# Fitting a minibinder to a LuxR-type helix-turn-helix domain

A tyrosine sits on a loop near the start of this target, offering an aromatic ring for a binder to lean against. Two leucines flank it, and farther along the chain, helices present arginine and lysine side chains. The target is an HTH LuxR-type domain-containing protein from Tessaracoccus, possibly just one domain of it, and its partner is a helical minibinder of 94 residues.

Target sequence: MGQRLARYPGLVVAPNPVAGGVDGALTRRQREVLQALAEGGTMADVARRLVVSTETVRSTAKAAYKRLGAGDRAGALAIARARGLI

Starting binder: SRELIELLADIRRVLEILLRAKKVRKKEIKRFRKEILKKYEGSPNHEVPMILDSFIDFLDNIADNPGLSEKEARRRLREYKRAVEEAEREAKSQ

Modelled complex:
């Protein structure tokens, strides 16, 4: 799923671990969005699966990233998996 | 794809504008974020939404990071711009 941008590697991979925010349980909606992102696809794909707007997915993901101390999607997913949150 | 090349060029131009300013301002980043989304959100091209997601994450990471120095923000902008230029070349070669 995430292999479609192999031609543009500097744009696909930007997992900059920003500083690990450690605590802070994810809200139910934040967990839902991260779990859906972990299954793959763009924010638009996730929005279709969850029946919400793409901006809702982006804003919810951004809040989840902040809660986890991550700078982007890849970092957030790695942290969430490591902590058993998804 | 023609739309992907247009997106990459628009992203490069946004990065050039941000780098030429005396200061990297959150307000300007948010403005360009909105403009790029308005133009490209909903594209049926498979690659456009993926590049868009990457750029939006990148902009938000800079704009919403109060501990980020001006020097580091500029370094990240230059690095991302180089990646965009390379992607632009690759897209045009297809």
């Amino acid at each position: 799923m995430g292999q479609r941008l192999a031609r543009y590697p500097g744009l696909v991979v930007a997992p900059n671990p920003v500083a690990g925010g450690v605590d802070g349980a994810l809200t139910r909606r934040q967990r839902e969005v991260l779990q859906a992102l972990a299954e793959g696809g763009t924010m638009a794909d996730v929005a279709r699966r969850l029946v919400v707007s793409t901006e809702t997915v982006r804003s919810t993901a951004k809040a989840a990233y902040k809660r986890l101390g991550a700078g982007d999607r890849a970092g957030a997913l790695a942290i969430a998996r490591a902590r058993g949150l998804i | 794809s023609r739309e992907l090349i247009e997106l990459l060029a628009d992203i490069r131009r946004v990065l050039e504008i941000l780098l030429r300013a005396k200061k990297v301002r959150k307000k300007e980043i948010k403005r360009f974020r909105k403009e790029i989304l308005k133009k490209y959100e909903g594209s049926p091209n498979h690659e456009v939404p993926m590049i868009l997601d990457s750029f939006i994450d990148f902009l938000d990471n800079i704009a919403d990071n109060p501990g980020l120095s001006e020097k580091e923000a500029r370094r990240r902008l230059r690095e991302y711009k180089r990646a965009v230029e390379e992607a632009e070349r690759e897209a045009k070669s297809q």

All structures and binding effects described here are computed, not measured. Each design is compared with the parent sequence, the best one so far. Residues belong to the binder unless marked as the target's.

## Design 1: D64→L and E90→D

In helix 3, D64 forms a salt bridge with target K62, while E90 in helix 4 rests against target Y8. With these substitutions the modelled interface deteriorates sharply, and the binder cannot be placed reliably. Leucine has no charge to offer the lysine, and aspartate has less reach than glutamate, so either could be responsible.

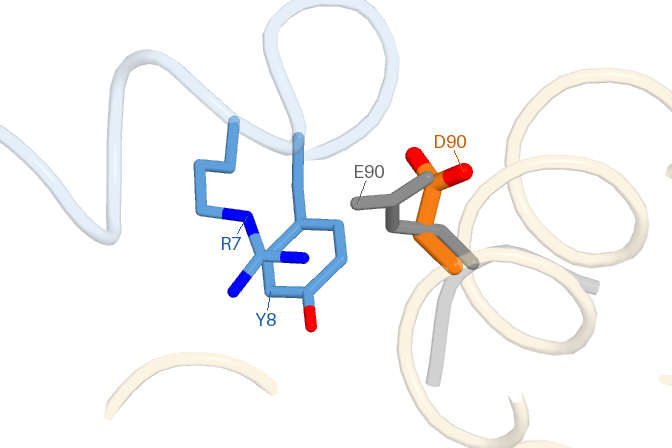
E90→D beside target R7 and Y8, with the old side chain gray, the new one orange and target residues blue. In every panel, a dashed line is a polar contact in that particular model; the description keeps to bonds found in a majority of the models.

## Design 2: L37→K and S54→T

L37 in helix 2 grazes target E55 and R58, and S54 in helix 3 hydrogen-bonds to the backbone of target L11. The modelled interface deteriorates badly, leaving no trustworthy pose. Threonine keeps the hydroxyl, but its extra methyl may crowd the backbone contact. The lysine could also be repelled by target R58.

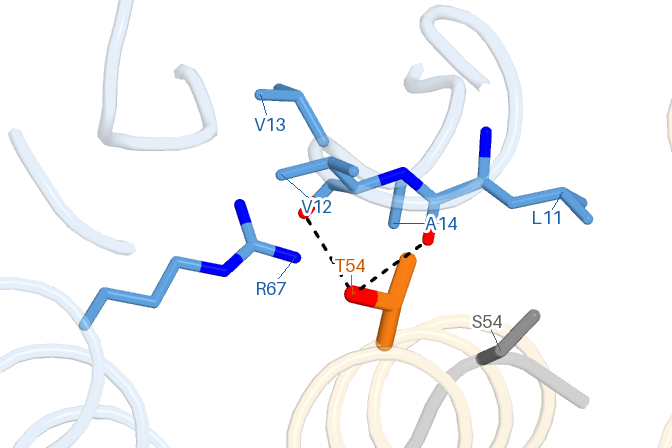
S54→T with target L11, V12, V13 and A14.

## Design 3: D57→S, E90→F and Q94→M

D57 in helix 3 hydrogen-bonds to the backbone of target R73. E90 lies against target Y8, and the terminal Q94 touches and hydrogen-bonds to target R7. A large deterioration of the modelled interface follows, with no dependable placement. Serine may be too short to replace the aspartate, and methionine is a poor hydrogen-bond partner, but the three effects cannot be separated.

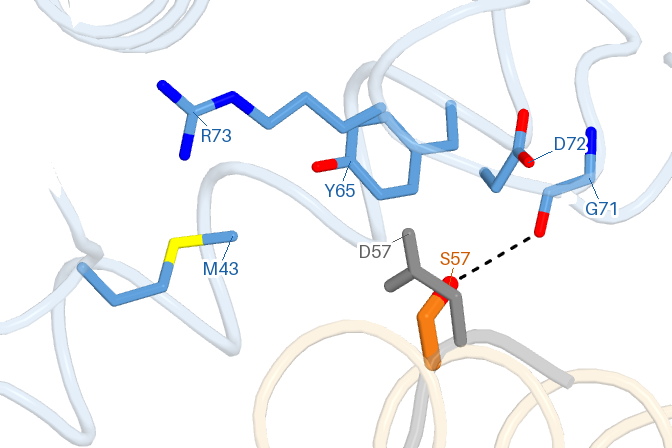
D57→S among target M43, Y65, G71, D72 and R73.

## Design 4: V84→A and A87→R

Both positions lie in helix 4, where V84 brushes target L11 and A87 nestles against target Y8 and L11. The modelled interface improves greatly, and this design becomes the parent sequence.

The binder shifts, leaving A84 in light contact with target Y8, and R87 with target L5 and Y8. L4 loses target Y8, I51 loses target L11, and the S54 hydrogen bond disappears. These contacts do not explain the gain, though a smaller residue at 84 might let the helix settle differently.

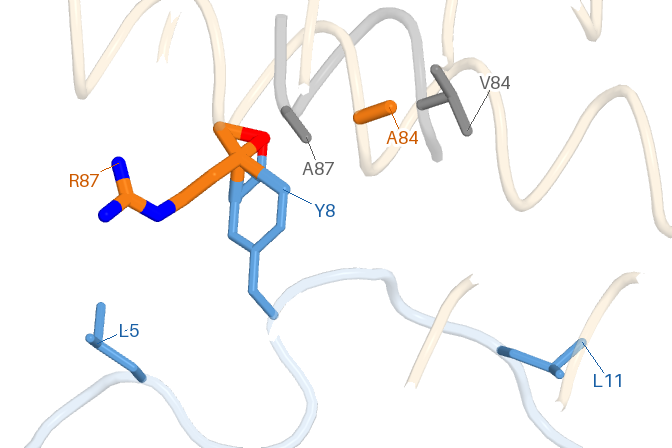
A87→R and V84→A near target L5, Y8 and L11.

## Design 5: D57→N, D60→Q and P66→V

In the new parent, D57 touches target Y65 and D72 and hydrogen-bonds to target Y65 and the backbone of target R73. D60 lies against target K62, while the loop residue P66 has no lasting contact. The modelled interface deteriorates severely, and the pose becomes uncertain. Removing two negative charges beside a basic surface is a plausible cause, although losing the proline could also loosen the loop.

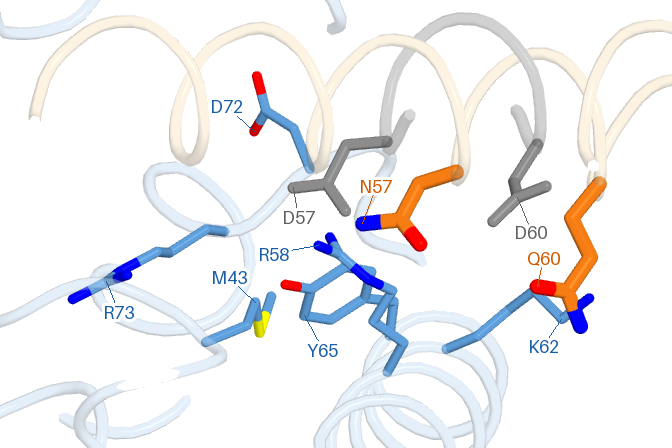
D57→N and D60→Q, overlaid on the parent's pose, with target R58, K62, Y65, D72 and R73.

## Design 6: A84→V, E86→A and R87→A

A84 and R87 both skim target Y8, R87 also skims target L5, and their helix 4 neighbor E86 makes no steady contact. Here the modelled interface deteriorates by a wide margin.

The pose moves, V84 again brushes target L11, and A87 regains target Y8 and L11. A86 makes no steady contact either. This is the starting sequence with only E86→A added, so the loss probably reflects undoing the pair from design 4.

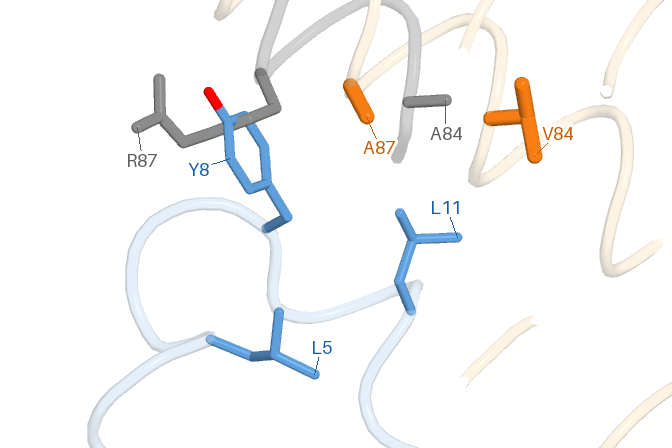
R87→A and A84→V near target L5, Y8 and L11.

## Design 7: E41→R and E86→L

E41, in the loop before helix 3, forms a salt bridge with target R58, whereas E86 has no regular partner. The modelled interface deteriorates greatly. The binder shifts, and neither new side chain holds a contact. Charge reversal is the likelier cause, since it replaces attraction to target R58 with potential repulsion.

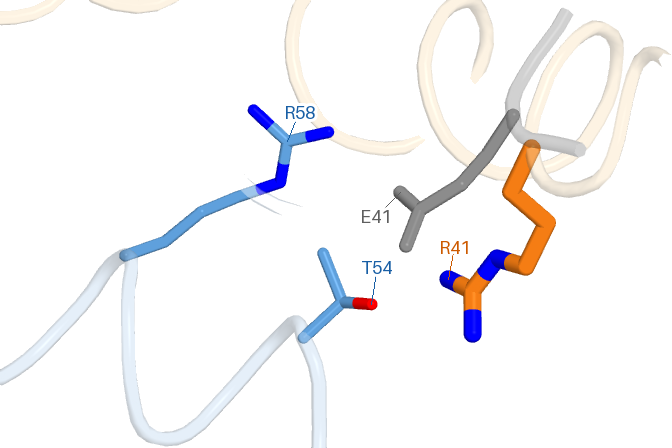
E41→R with target T54 and R58.

## Design 8: L8→I and N61→K

L8 in helix 1 only just reaches target Y8, and N61 in helix 3 sits against target G71. The result is a steep deterioration of the modelled interface, with no reliable pose. A long, positive lysine may fit poorly against the glycine loop near target R73, though the branched isoleucine could also disturb helix 1.

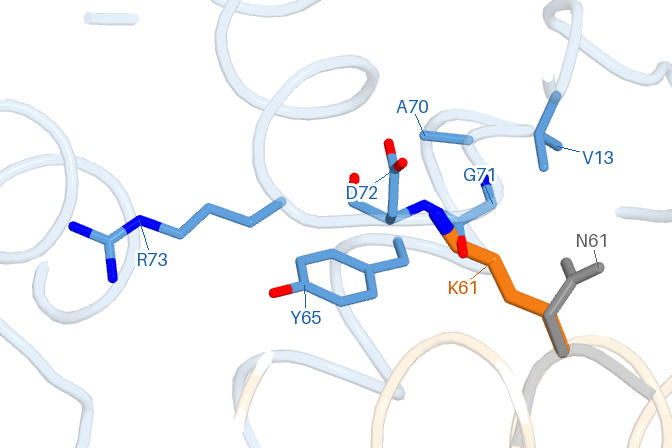
N61→K, overlaid on the parent's pose, with target Y65, G71, D72 and R73.

## Design 9: P49→G, E86→R and R87→A

P49, early in helix 3, rests on target T42. E86 has no steady partner, and R87 lightly touches target L5 and Y8. The modelled interface improves, and all three substitutions pass into the parent sequence.

In the shifted pose, G49 grazes target T42, R86 grazes target G10, and A87 sits against target Y8 and L11. L4 recovers target Y8, E41 gains a hydrogen bond to target T54, and E47 forms a salt bridge with target R7. Glycine may give the helix freedom to settle, but no substitution is isolated. Arginine at 87 is evidently dispensable in this setting, where A84 remains.

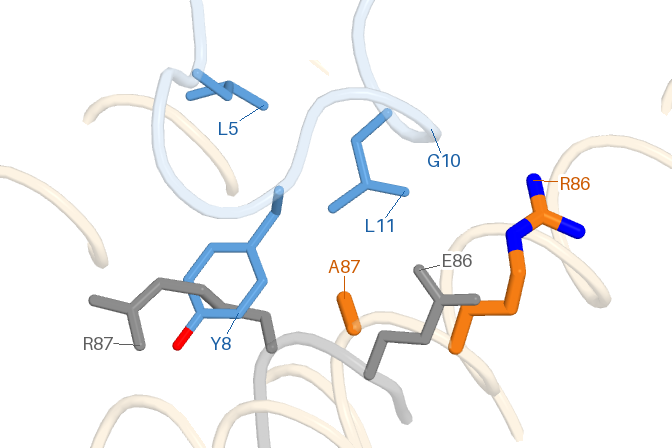
R87→A and E86→R with target L5, Y8, G10 and L11.

## Design 10: L37→I, D53→E and E90→S

D53 in helix 3 lies against target M43, hydrogen-bonds to its backbone and pairs with target R58. L37 brushes that same arginine, and E90 leans on target Y8. The modelled interface deteriorates.

E53 still touches target M43 but loses the hydrogen bond and switches its salt bridge to target R73. I37 keeps its light contact, while S90 has none. Also lost are the hydrogen bonds from E41 to target T54 and D57 to target Y65, and M50's contact with target L5. Length may matter as well as charge at position 53, though shortening 90 could contribute.

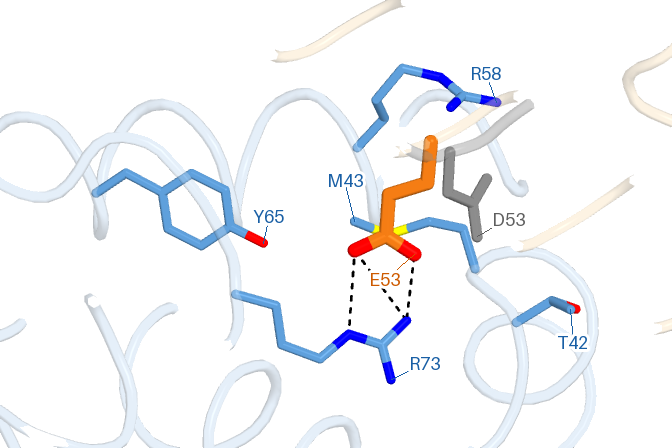
D53→E among target T42, M43, R58, Y65 and R73.

## Design 11: D64→R and Y80→F

D64 pairs with target K62, and Y80 in helix 4 covers target L11 and V13. Changing both makes the modelled interface deteriorate. R64 now puts a positive charge against the lysine, and F80 keeps target L11 but loses target V13. K30 is no longer close to target K62, but that relief apparently does not make up for the lost salt bridge and reduced packing.

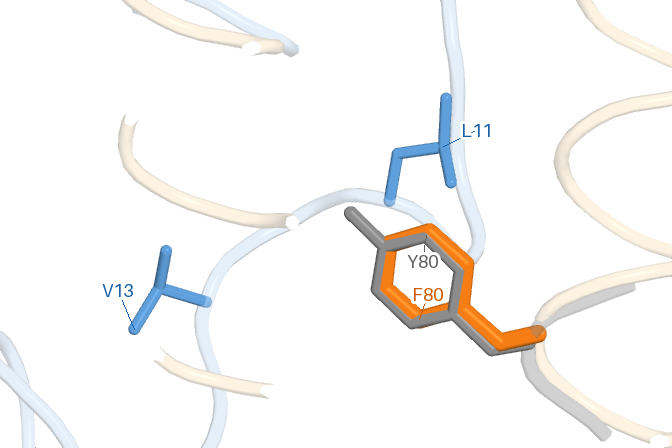
Y80→F with target L11 and V13.

## Design 12: L37→Y, G49→P and A91→L

L37 and G49 make glancing contacts with target R58 and T42, respectively, and A91 in helix 4 lies against target Y8. The modelled interface deteriorates heavily, and no pose is convincing. Earlier parents accommodate proline at 49, so crowding by the tyrosine or leucine is a reasonable suspicion, although the proline may also undo part of design 9's gain.

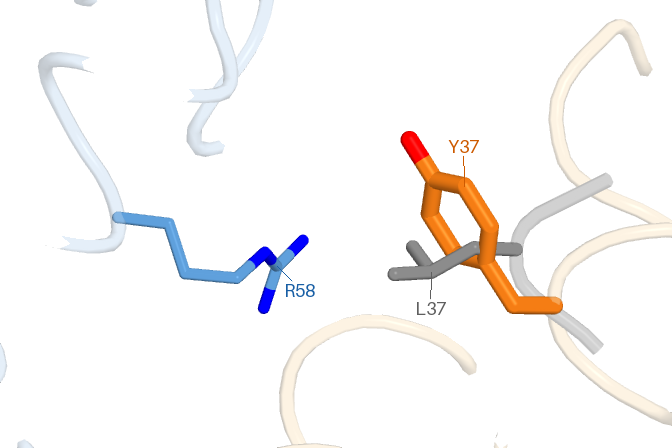
L37→Y beside target R58.

## Design 13: E47→I, D53→W and D57→W

These three acids line helix 3. E47 pairs with target R7, D53 engages target M43 and R58, and D57 holds target Y65, D72 and R73. The modelled interface deteriorates drastically, and the binder's position is unreliable. None of the replacements can form a salt bridge, and two bulky tryptophans are unlikely to fit where short carboxylates meet the target's backbone.

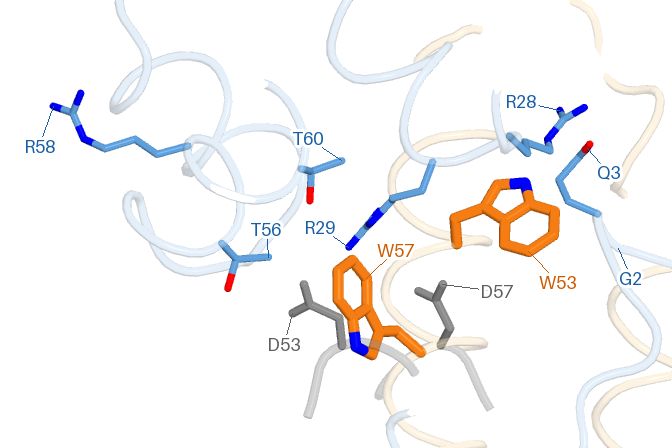
D57→W and D53→W, with target residues including R28, R29, T56 and R58.

## Design 14: G49→R, L52→F and A87→L

G49 grazes target T42, L52 in helix 3 grazes target R58, and A87 contacts target Y8 and L11. Together the substitutions cause a large deterioration in the modelled interface.

R49 lies against target T42 and pairs with target D45, but also approaches the positive target R48. F52 presses on target R58, and L87 keeps only target Y8. As the binder shifts, E90 takes over from E47 in pairing with target R7, and E41 loses target T54. The larger side chains make new contacts, but seemingly displace a better arrangement.

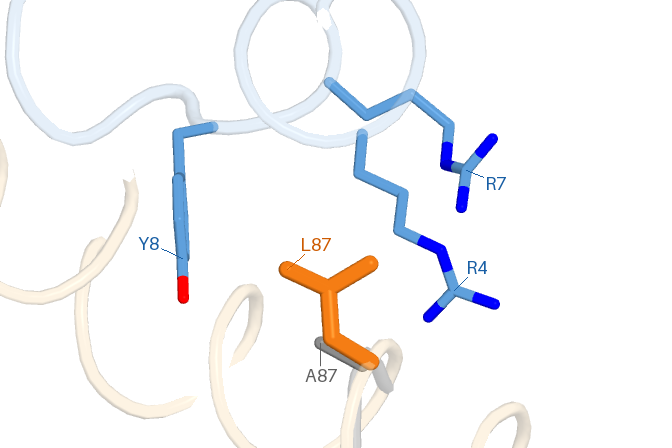
A87→L with target R4, R7 and Y8, the parent binder overlaid on the new pose.

## Design 15: E6→K and L52→M

E6 in helix 1 has no steady target contact, and L52 sits just within reach of target R58. The modelled interface improves, so both substitutions join the parent sequence.

K6 makes no steady contact either, and M52 touches the arginine as lightly as leucine does. Nearby, M50 gains contact with target G41. Flexible methionine may help helix 3 settle, but the contacts explain little, and a contribution from K6 cannot be excluded.

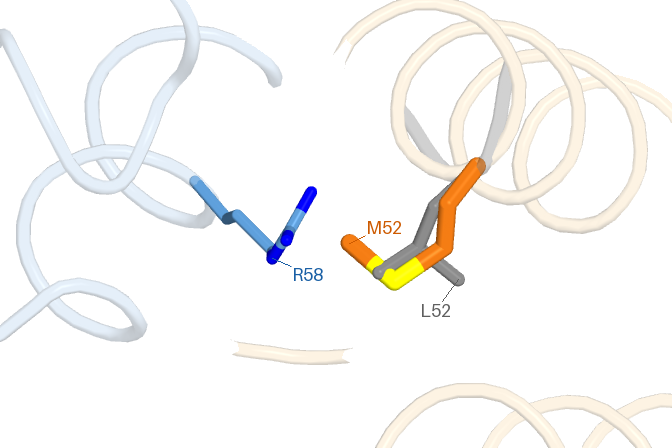
L52→M beside target R58.

## Design 16: R33→K and M50→S

R33 in helix 2 is near the similarly charged target K62, while M50 in helix 3 spans target L5, G41 and T42. This time the modelled interface deteriorates.

K33 retains the like-charge pairing, and S50 only brushes target T42. The pose shifts and H46 gains a hydrogen bond to target D45, but L4, E47 and I51 lose target Y8, R7 and L5, respectively. Losing methionine's long, nonpolar reach is the more likely cause.

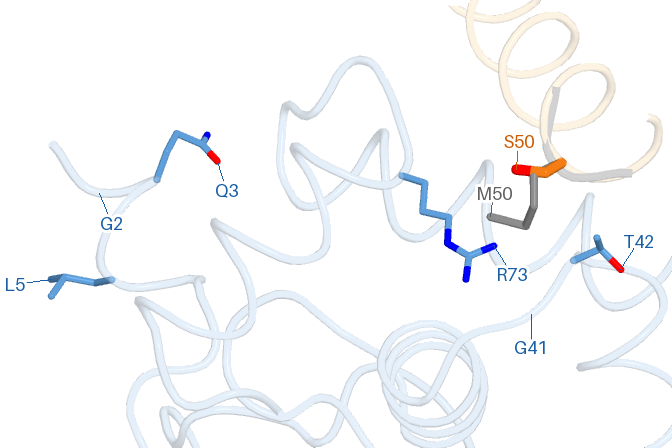
M50→S with target residues including L5, G41 and T42.

## Design 17: S54→K and Y80→S

S54 again hydrogen-bonds to the backbone of target L11 in this parent, and Y80 covers target L11 and V13. The modelled interface deteriorates with this pair. Neither replacement keeps a steady contact, and L4, E47 and I51 lose the same partners as in design 16. Lysine is probably too long for the backbone contact, and serine too small to cover the nonpolar patch.

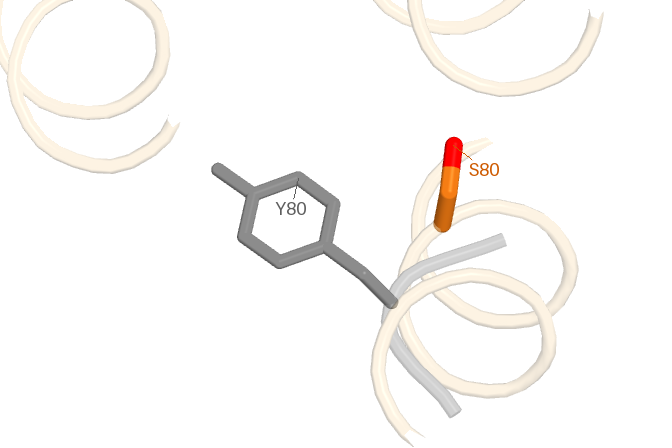
Y80→S, with the parent binder overlaid on the new pose and no target residue near enough to draw.

## Design 18: E41→M and H46→S

E41 touches and hydrogen-bonds to target T54 and pairs with target R58. H46, at the start of helix 3, skims target G41, T42 and D45. The modelled interface deteriorates, and the binder adopts a different pose. M41 has no steady contact, and S46 only brushes target T42. As in design 7, removing the glutamate may release an anchor, though neither design changes it alone.

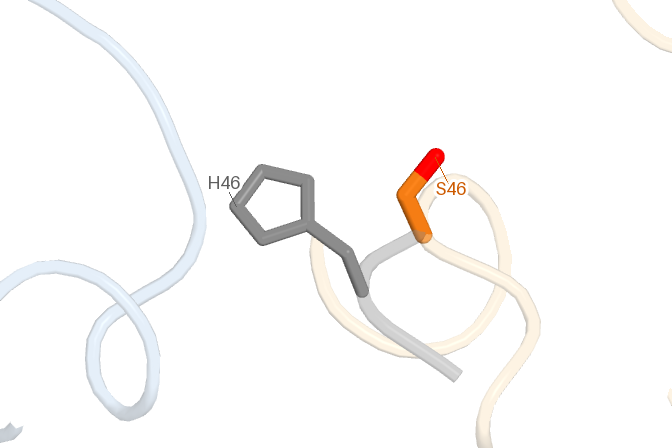
H46→S, with the parent binder overlaid on the new pose and no target residue near enough to draw.

## The resulting binder

Design 15 is the best overall, carrying E6→K, P49→G, L52→M, V84→A and E86→R. Its modelled interface is confidently predicted and greatly improved over the start.

Final binder: SRELIKLLADIRRVLEILLRAKKVRKKEIKRFRKEILKKYEGSPNHEVGMIMDSFIDFLDNIADNPGLSEKEARRRLREYKRAAERAEREAKSQ

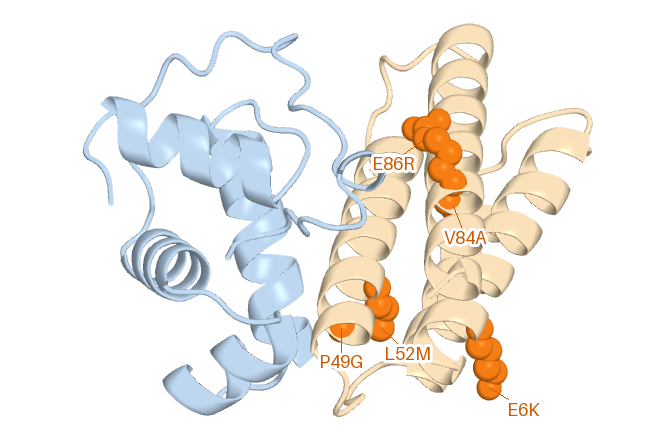
The final complex, with the target pale blue, the binder pale orange and side chains that differ from the start as orange spheres.

## What the predictions favor against this target

Because substitutions come in groups, preferences at single positions remain inferences. The predictions favor acids along one side of the interface: E41 and D53 for target R58, E47 for target R7, and D64 for target K62. Short polar side chains suit the target's backbone, with D53 at target M43, S54 at target L11, D57 at target R73 and N61 against target G71.

The target's L5, Y8, L11 and V13 call for nonpolar cover, supplied by L4, M50, I51, F58 and Y80, with A83 and A87 fitting close and E90 lying against the tyrosine. The gains come with changes at the margins of these contacts, including small residues at 49 and 84 and a flexible one at 52.

The predictions argue against neutralizing or reversing the interface acids, lengthening the residues that meet the target's backbone, shrinking M50 or Y80, and adding several bulky side chains merely to make more contacts.